Mutating a minibinder against a bacterial glyoxalase family protein

The target is a bacterial glyoxalase/fosfomycin resistance/dioxygenase domain-containing protein, or one domain of it: MSKMQLGPYINFQGQAREALEFYHQVLGGKLDPQALRLEVNGAVLIGTDGHPSYPAKVGENMAVALGGADETRLTKVFNGLADGGRIKGPLTEQPGGARVGYVMDKFGINWVVSIEKA

The starting binder has 91 residues: MRVKVTVDPENYSVIYRPVSDDPDAIDIGIHFGMPADDVREMKKEVIKFLRKLGYKVEDSDEIVVEMSDEDAKKLMDFMYELFVKFEKRNQ

Folding the sequences together gives this model.
């Protein structure tokens, strides 16, 4: 079964392994540290350390989006991503009932965490 | 594969996320931030793209479609390329 790669490679500027190990600790999943790959629930995050052919970082207006119904786990994930980082918007109920929060982690990566009501 | 596309012009947000049947799972996707008018345009283009691929899609801010893995990748690539185009025209 093919795995879906989410977006372009994330450029960590030398911190790719450390970052993916951190995400593995926070999110779980299966880490392949040699391939700089973290697989969580069929989705794949791939990092790089500034190869000349991939000089651009993830754009400032992009984020990794996390979603699910497990409020306790997703709240822990949100707070874990915030460790050493910056909460840009606390987990707040939106019209429609989902709770959504925005955080930049200590590696400069933006995350949107959505806790689904239904 | 079930894919959820959520658009929210008030919060400048478009989210593409594969969603699983496991209620305990954390699903991972991509958030694209863009001005409200671009969010509305992205919604129209996503609906048109999905209909062109043969999927029945209602005009909704929350679009959920069961699709092949190949088509899910095509949709993600389309949304990324359109997002890049919007970024360039807003510079």
């Amino acid at each position: 079964m093919s795995k879906m790669q989410l977006g372009p490679y994330i450029n960590f500027q030398g911190q790719a392994r450390e970052a993916l190990e951190f995400y593995h600790q926070v999110l779980g999943g299966k880490l392949d540290p040699q391939a700089l790959r973290l697989e969580v629930n069929g989705a794949v995050l791939i990092g790089t350390d500034g190869h000349p052919s991939y000089p651009a970082k993830v754009g400032e207006n992009m984020a990794v989006a996390l979603g699910g119904a497990d409020e306790t786990r997703l709240t822990k994930v949100f707070n874990g991503l915030a460790d050493g980082g910056r909460i840009k918007g606390p987990l707040t109920e939106q019209p429609g009932g989902a709770r959504v929060g925005y955080v930049m982690d200590k590696f400069g990566i933006n995350w949107v965490v959505s806790i689904e009501k239904a | 594969m079930r894919v959820k596309v959520t658009v929210d012009p008030e919060n400048y947000s478009v989210i593409y996320r594969p969603v699983s049947d496991d209620p305990d799972a954390i699903d991972i996707g991509i958030h694209f931030g863009m001005p409200a008018d671009d969010v509305r345009e992205m919604k129209k283009e996503v609906i048109k793209f999905l209909r062109k691929l043969g999927y029945k899609v209602e005009d909704s801010d929350e679009i959920v479609v069961e699709m092949s893995d190949e088509d899910a990748k095509k949709l993600m690539d389309f949304m990324y390329e359109l997002f890049v185009k919007f970024e360039k025209r807003n510079q």

The site centres on target residues N61 to G67, most of which form a strand. The binder's third strand pairs with them through backbone hydrogen bonds from D27, G29, H31 and G33. Just before that strand, binder I26 lies against target L66, R73 and L74, while the binder's second helix reaches target L6, N61 and M62.

All structures and effects on binding described here come from computer prediction, not from experiment. Each step mutates the incumbent, the best binder so far, and is compared with it.

Step 1. The predicted effect of M1E/D27L on affinity is strongly detrimental. In the incumbent, M1 of the first strand rests on target M4, and D27 shares a backbone hydrogen bond with target G67. The mutant cannot be placed reliably on the target, so there are no new contacts to show whether the charge added at position 1 or the charge removed at 27 matters more.

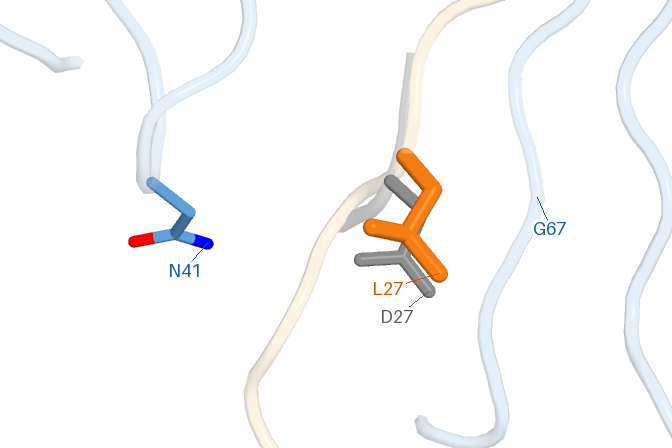
D27L near target N41 and G67, with the old side chain in gray, the new one in orange and target residues in blue. Throughout, dashed lines are the polar contacts of just the one model drawn; only those that persist from model to model count as bonds in the text.

Step 2. Next comes M76L, and the prediction is that binding stays about the same. Binder M76, in the second helix, lies against target L6, whereas leucine only grazes target M4. The contact with L6 appears dispensable, and the incumbent is retained.

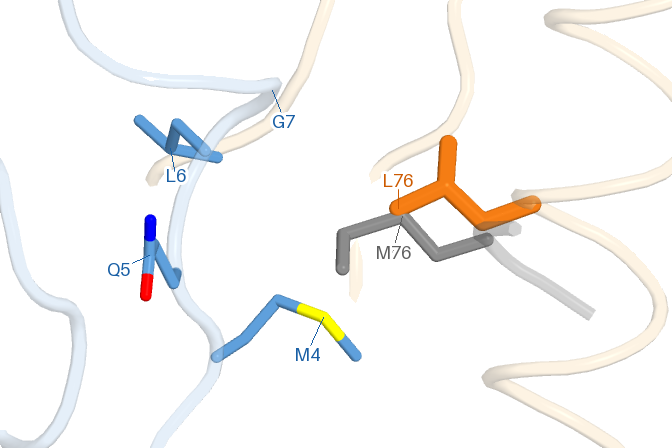
M76L beside target M4, Q5, L6 and G7.

Step 3. When D27P is introduced into the incumbent, predicted binding is greatly weakened. The original residue pairs with the backbone of target G67, but the mutant has no dependable binding position. Proline lacks an amide hydrogen and restricts the backbone, so it probably disrupts this end of the strand pairing.

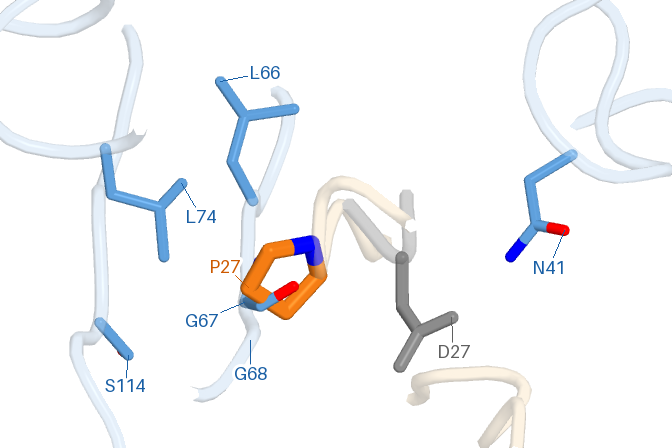
D27P overlaid on the incumbent's pose, near target N41, L66, G67 and G68.

Step 4. The expected effect of I26P/D27Y on affinity is highly unfavorable. Binder Y27 keeps the backbone bond to target G67, meets A65 and hydrogen bonds to E116. Binder P26, however, gives up isoleucine's packing against target L66, R73 and L74 and only skims the surface. The binder shifts, and its R17 and D24 lose their links to target E116 and R73. Lost nonpolar packing is a plausible cause, although the mutations cannot be separated.

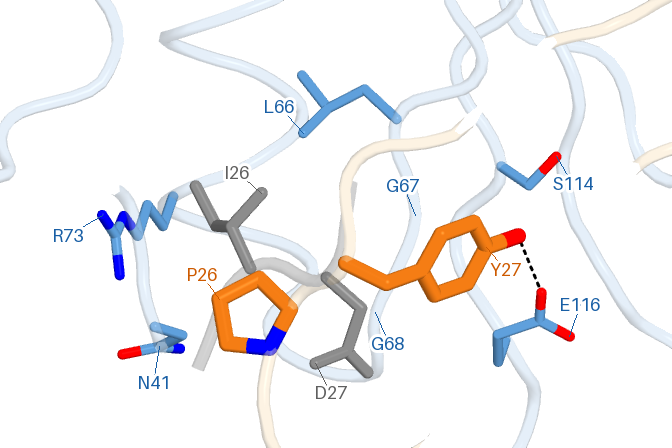
I26P/D27Y among target N41, L66, G67, R73 and E116.

Step 5. For I26N, the prediction is sharply reduced binding. No reliable complex emerges once asparagine replaces the loop isoleucine. Because the two residues are similar in size, polarity is the likely problem: an amide is a poor partner for target L66 and L74.

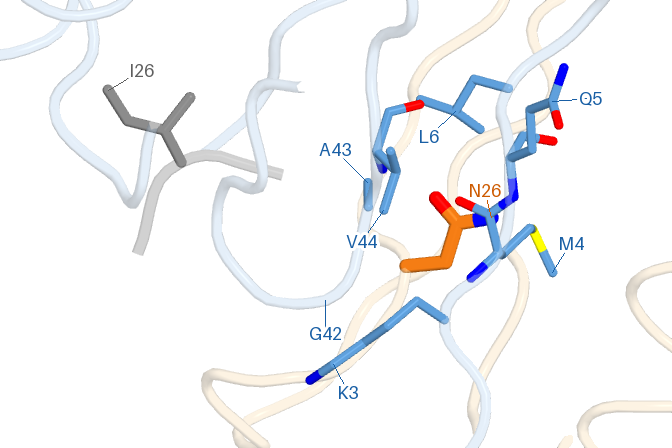
I26N overlaid on the incumbent's pose, with target K3 to L6 and G42 to V44.

Step 6. When F83L is introduced, modelled binding is weakened. Binder F83, in the second helix, covers target N61 and M62, while leucine reaches only M62. The broad aromatic ring seems to span this patch better than the smaller side chain.

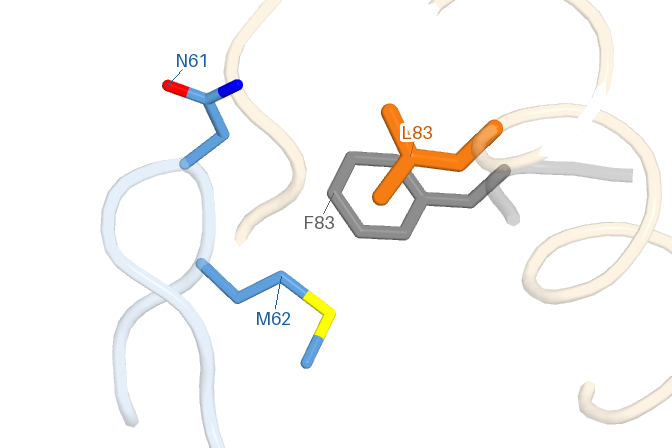
F83L beside target N61 and M62.

Step 7. The computed effect of I28W on affinity is severely detrimental. Binder I28 points from the third strand toward target V40, A43 and L66, and the mutant finds no convincing fit. Tryptophan is also hydrophobic, but its bulk probably cannot be housed here while the strands stay paired. The starting design remains the incumbent.

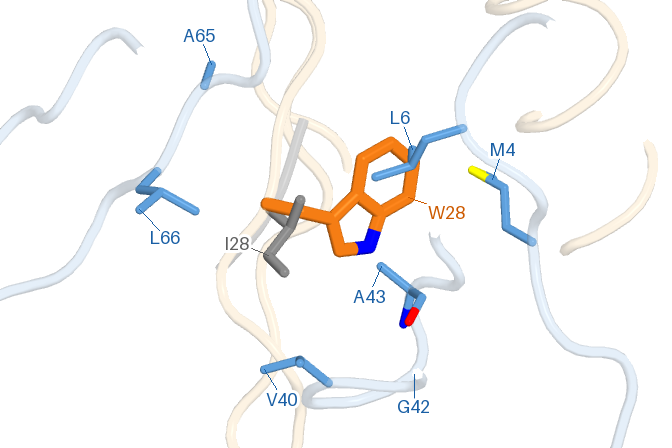
I28W overlaid on the incumbent's pose, near target V40, A43, A65 and L66.

Step 8. For H31M/G33M, the prediction is enhanced binding. Both strand positions keep their backbone bonds, to target A63 and N61 respectively. Binder M31 preserves histidine's contacts with target A63 and V112 and, in this model, also reaches Y102. Binder M33 lays a side chain on target N61, which glycine cannot do. Extra packing along an intact strand may explain the gain, though neither mutation can be credited alone. The double mutant becomes the incumbent.

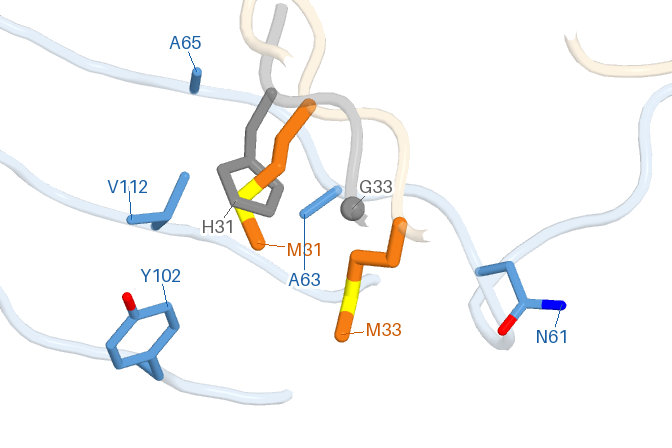
H31M/G33M with target N61, A63, A65, Y102 and V112.

Step 9. When I30L/E70F is introduced into the incumbent, predicted binding is essentially unchanged. In the third strand, L30 keeps isoleucine's contact with target P8 and adds M62. In the second helix, residue 70 only brushes target M4 as either glutamate or phenylalanine, so the ring has little to engage. Neither mutation is kept.

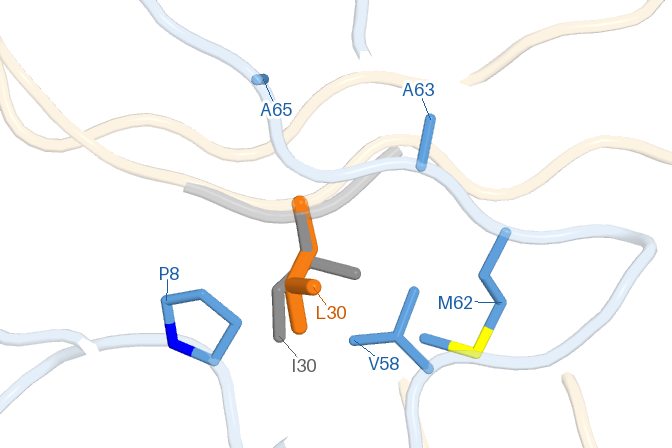
I30L near target P8, V58, M62, A63 and A65.

Step 10. The predicted effect of I26W on affinity is beneficial. Tryptophan retains the contacts with target L66, R73 and L74, extends to V40 and N41, and forms a backbone hydrogen bond with N41. Binder D24 also bonds to N41 and no longer sits near the like charge of target D70, although binder R17 loses its salt bridge to target E116. Read alongside the proline and asparagine variants, this suggests that the loop position favors a large hydrophobic group. I26W is carried forward.

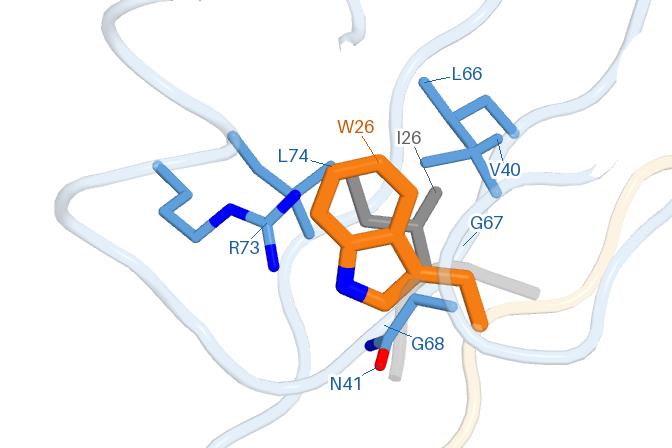
I26W among target V40, N41, L66, R73 and L74.

Step 11. Next comes P18S/E81D, with a prediction of reduced binding. In the second strand, binder P18 rests on target M4, whereas serine meets Q5 and hydrogen bonds to the backbone of L6. Binder I28 also loses contact with target P8 and L45. Helix residue 81 makes no lasting target contact in either form. The new polar bond may not repay the lost packing, but an indirect effect of E81D is possible. The incumbent stands.

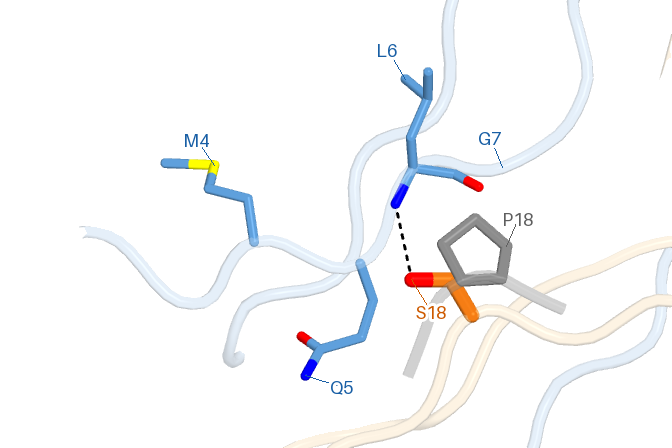
P18S beside target M4, Q5, L6 and G7.

Step 12. When M31R/M76T is introduced, computed binding is greatly weakened. In the incumbent, M31 lies on target A63 and V112, and M76 on target L6, P8 and Y9. The mutant's placement is too uncertain to assign contacts. A charge on a nonpolar patch could be responsible, as could a short, branched residue that suits a helix poorly.

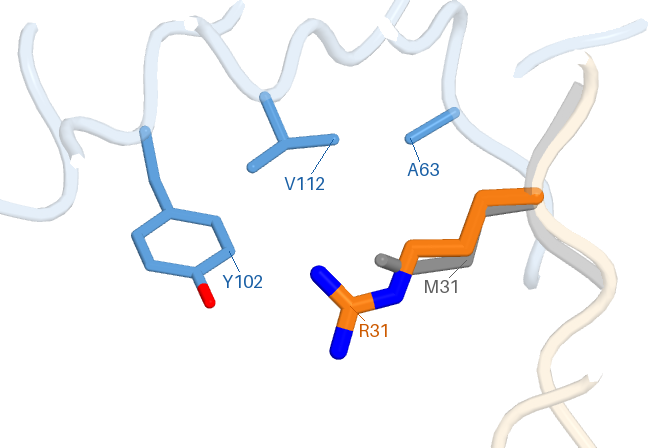
M31R overlaid on the incumbent's pose, near target A63, Y102 and V112.

Step 13. The expected effect of I28V/F83K on affinity is strongly detrimental. Binder I28 now nestles among target P8, A43, V44, L45 and L66, and binder F83 still covers target N61 and M62. The mutant yields no trustworthy complex. Valine may underfill the first site and lysine may suit the second poorly, but their shares of the loss are unknown.

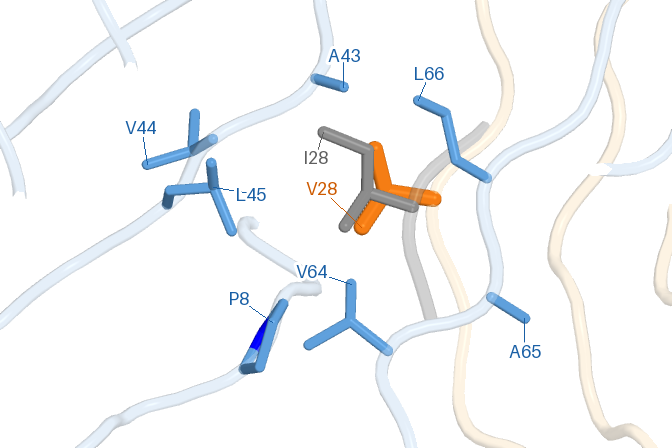
I28V among target P8, A43, V44, L45 and L66.

Step 14. For F32Y, the prediction is little change in binding. Either ring projects from the third strand onto target M62, so the added hydroxyl seems tolerated. Elsewhere, binder Y80 trades a hydrogen bond to target Y9 for contacts with S53 and P55. The incumbent keeps F32.

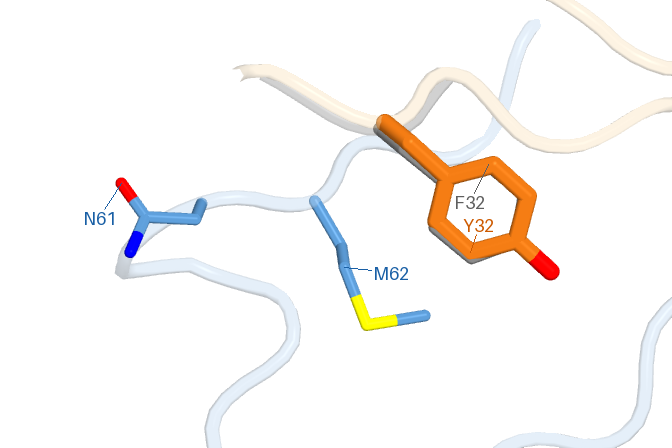
F32Y beside target N61 and M62.

Step 15. When K73Q is introduced, modelled binding is left much as it was. Lysine and glutamine both lean from the second helix onto target Y9, suggesting that this contact does not need a positive charge. The mutation is not adopted.

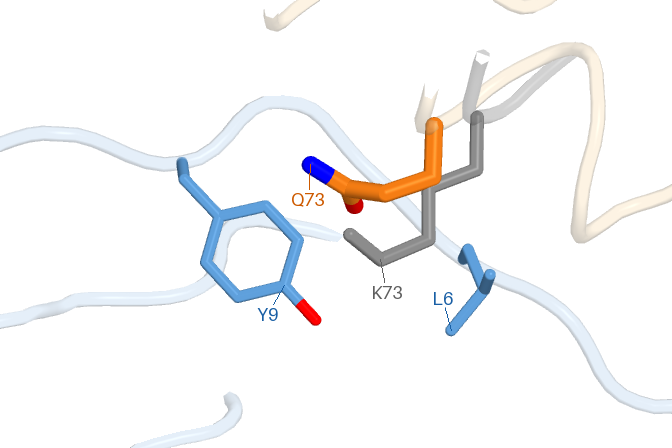
K73Q beside target L6 and Y9.

Step 16. The computed effect of M33T/E87L on affinity is detrimental. Binder T33 keeps the backbone bond and packing with target N61 but lacks methionine's reach to M62. In the second helix, L87 touches target N61 yet cannot form the hydrogen bond that glutamate makes. Either loss could account for the result, and the pair is discarded.

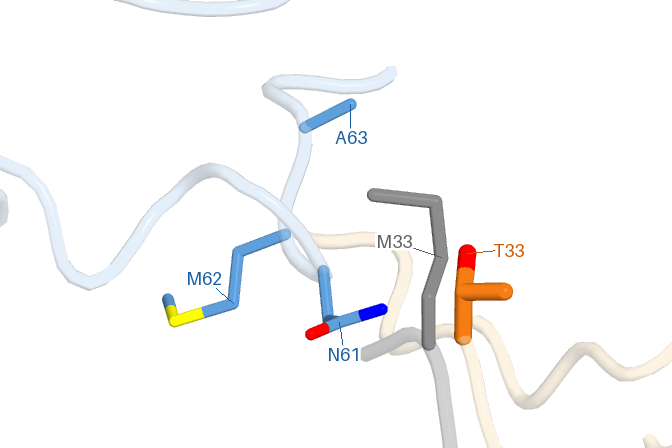
M33T with target N61, M62 and A63.

Step 17. For Y16W/D69Q, the prediction is enhanced binding. In the second strand, binder Y16 scarcely reaches target L6, whereas tryptophan lies across L6, G7 and P8. Helix residue 69 stays at the fringe of target Q5 and L6. The contacts point to the larger ring as the likelier cause, but neither mutation is tested alone. Both are kept.

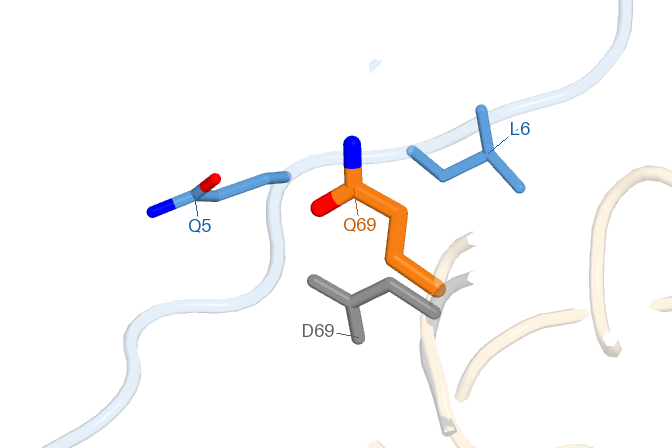
D69Q beside target Q5 and L6.

The best design carries Y16W/I26W/H31M/G33M/D69Q. Its interface is modelled with confidence, and it is predicted to bind far better than the starting design. Its sequence is: MRVKVTVDPENYSVIWRPVSDDPDAWDIGIMFMMPADDVREMKKEVIKFLRKLGYKVEDSDEIVVEMSQEDAKKLMDFMYELFVKFEKRNQ

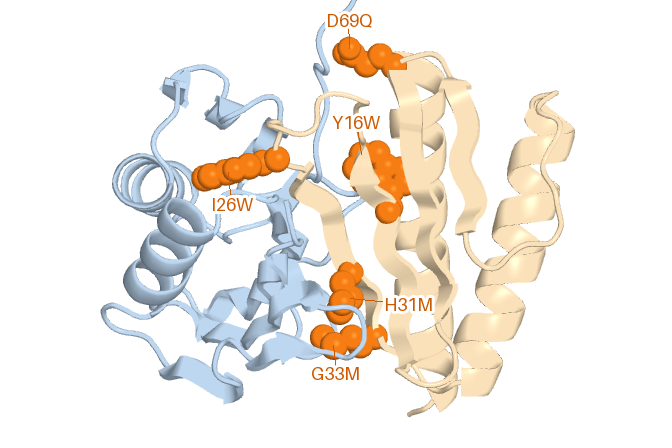
The whole final complex, with the target in pale blue, the binder in pale orange and the mutated side chains as orange spheres.

Against this target, the predictions favor a binder strand, residues 27 to 33, that pairs with the backbone of target N61 to G67 and is surrounded by well-fitted hydrophobic side chains. Binder position 26 does best with tryptophan, which spreads over target V40, L66, R73 and L74, while position 28 appears to need the more modest bulk of isoleucine. Methionines at 31 and 33 are favored as a pair, and either phenylalanine or tyrosine serves at 32. Beyond this strand, the predictions favor binder F83 against target N61 and M62. With less certainty, because the evidence comes from double mutants, they also favor tryptophan at 16, proline at 18 and a hydrogen-bonding glutamate at 87. Binder positions 30, 73 and 76 accept mild substitutions without predicted gain.

The clearest things to avoid in the binder are proline at 27, a small polar residue at 26, a bulky ring at 28 and loss of the ring at 83. Proline at 26, arginine at 31, threonine at 76 and other replacements for D27 also deserve caution, although each appears only alongside a second mutation.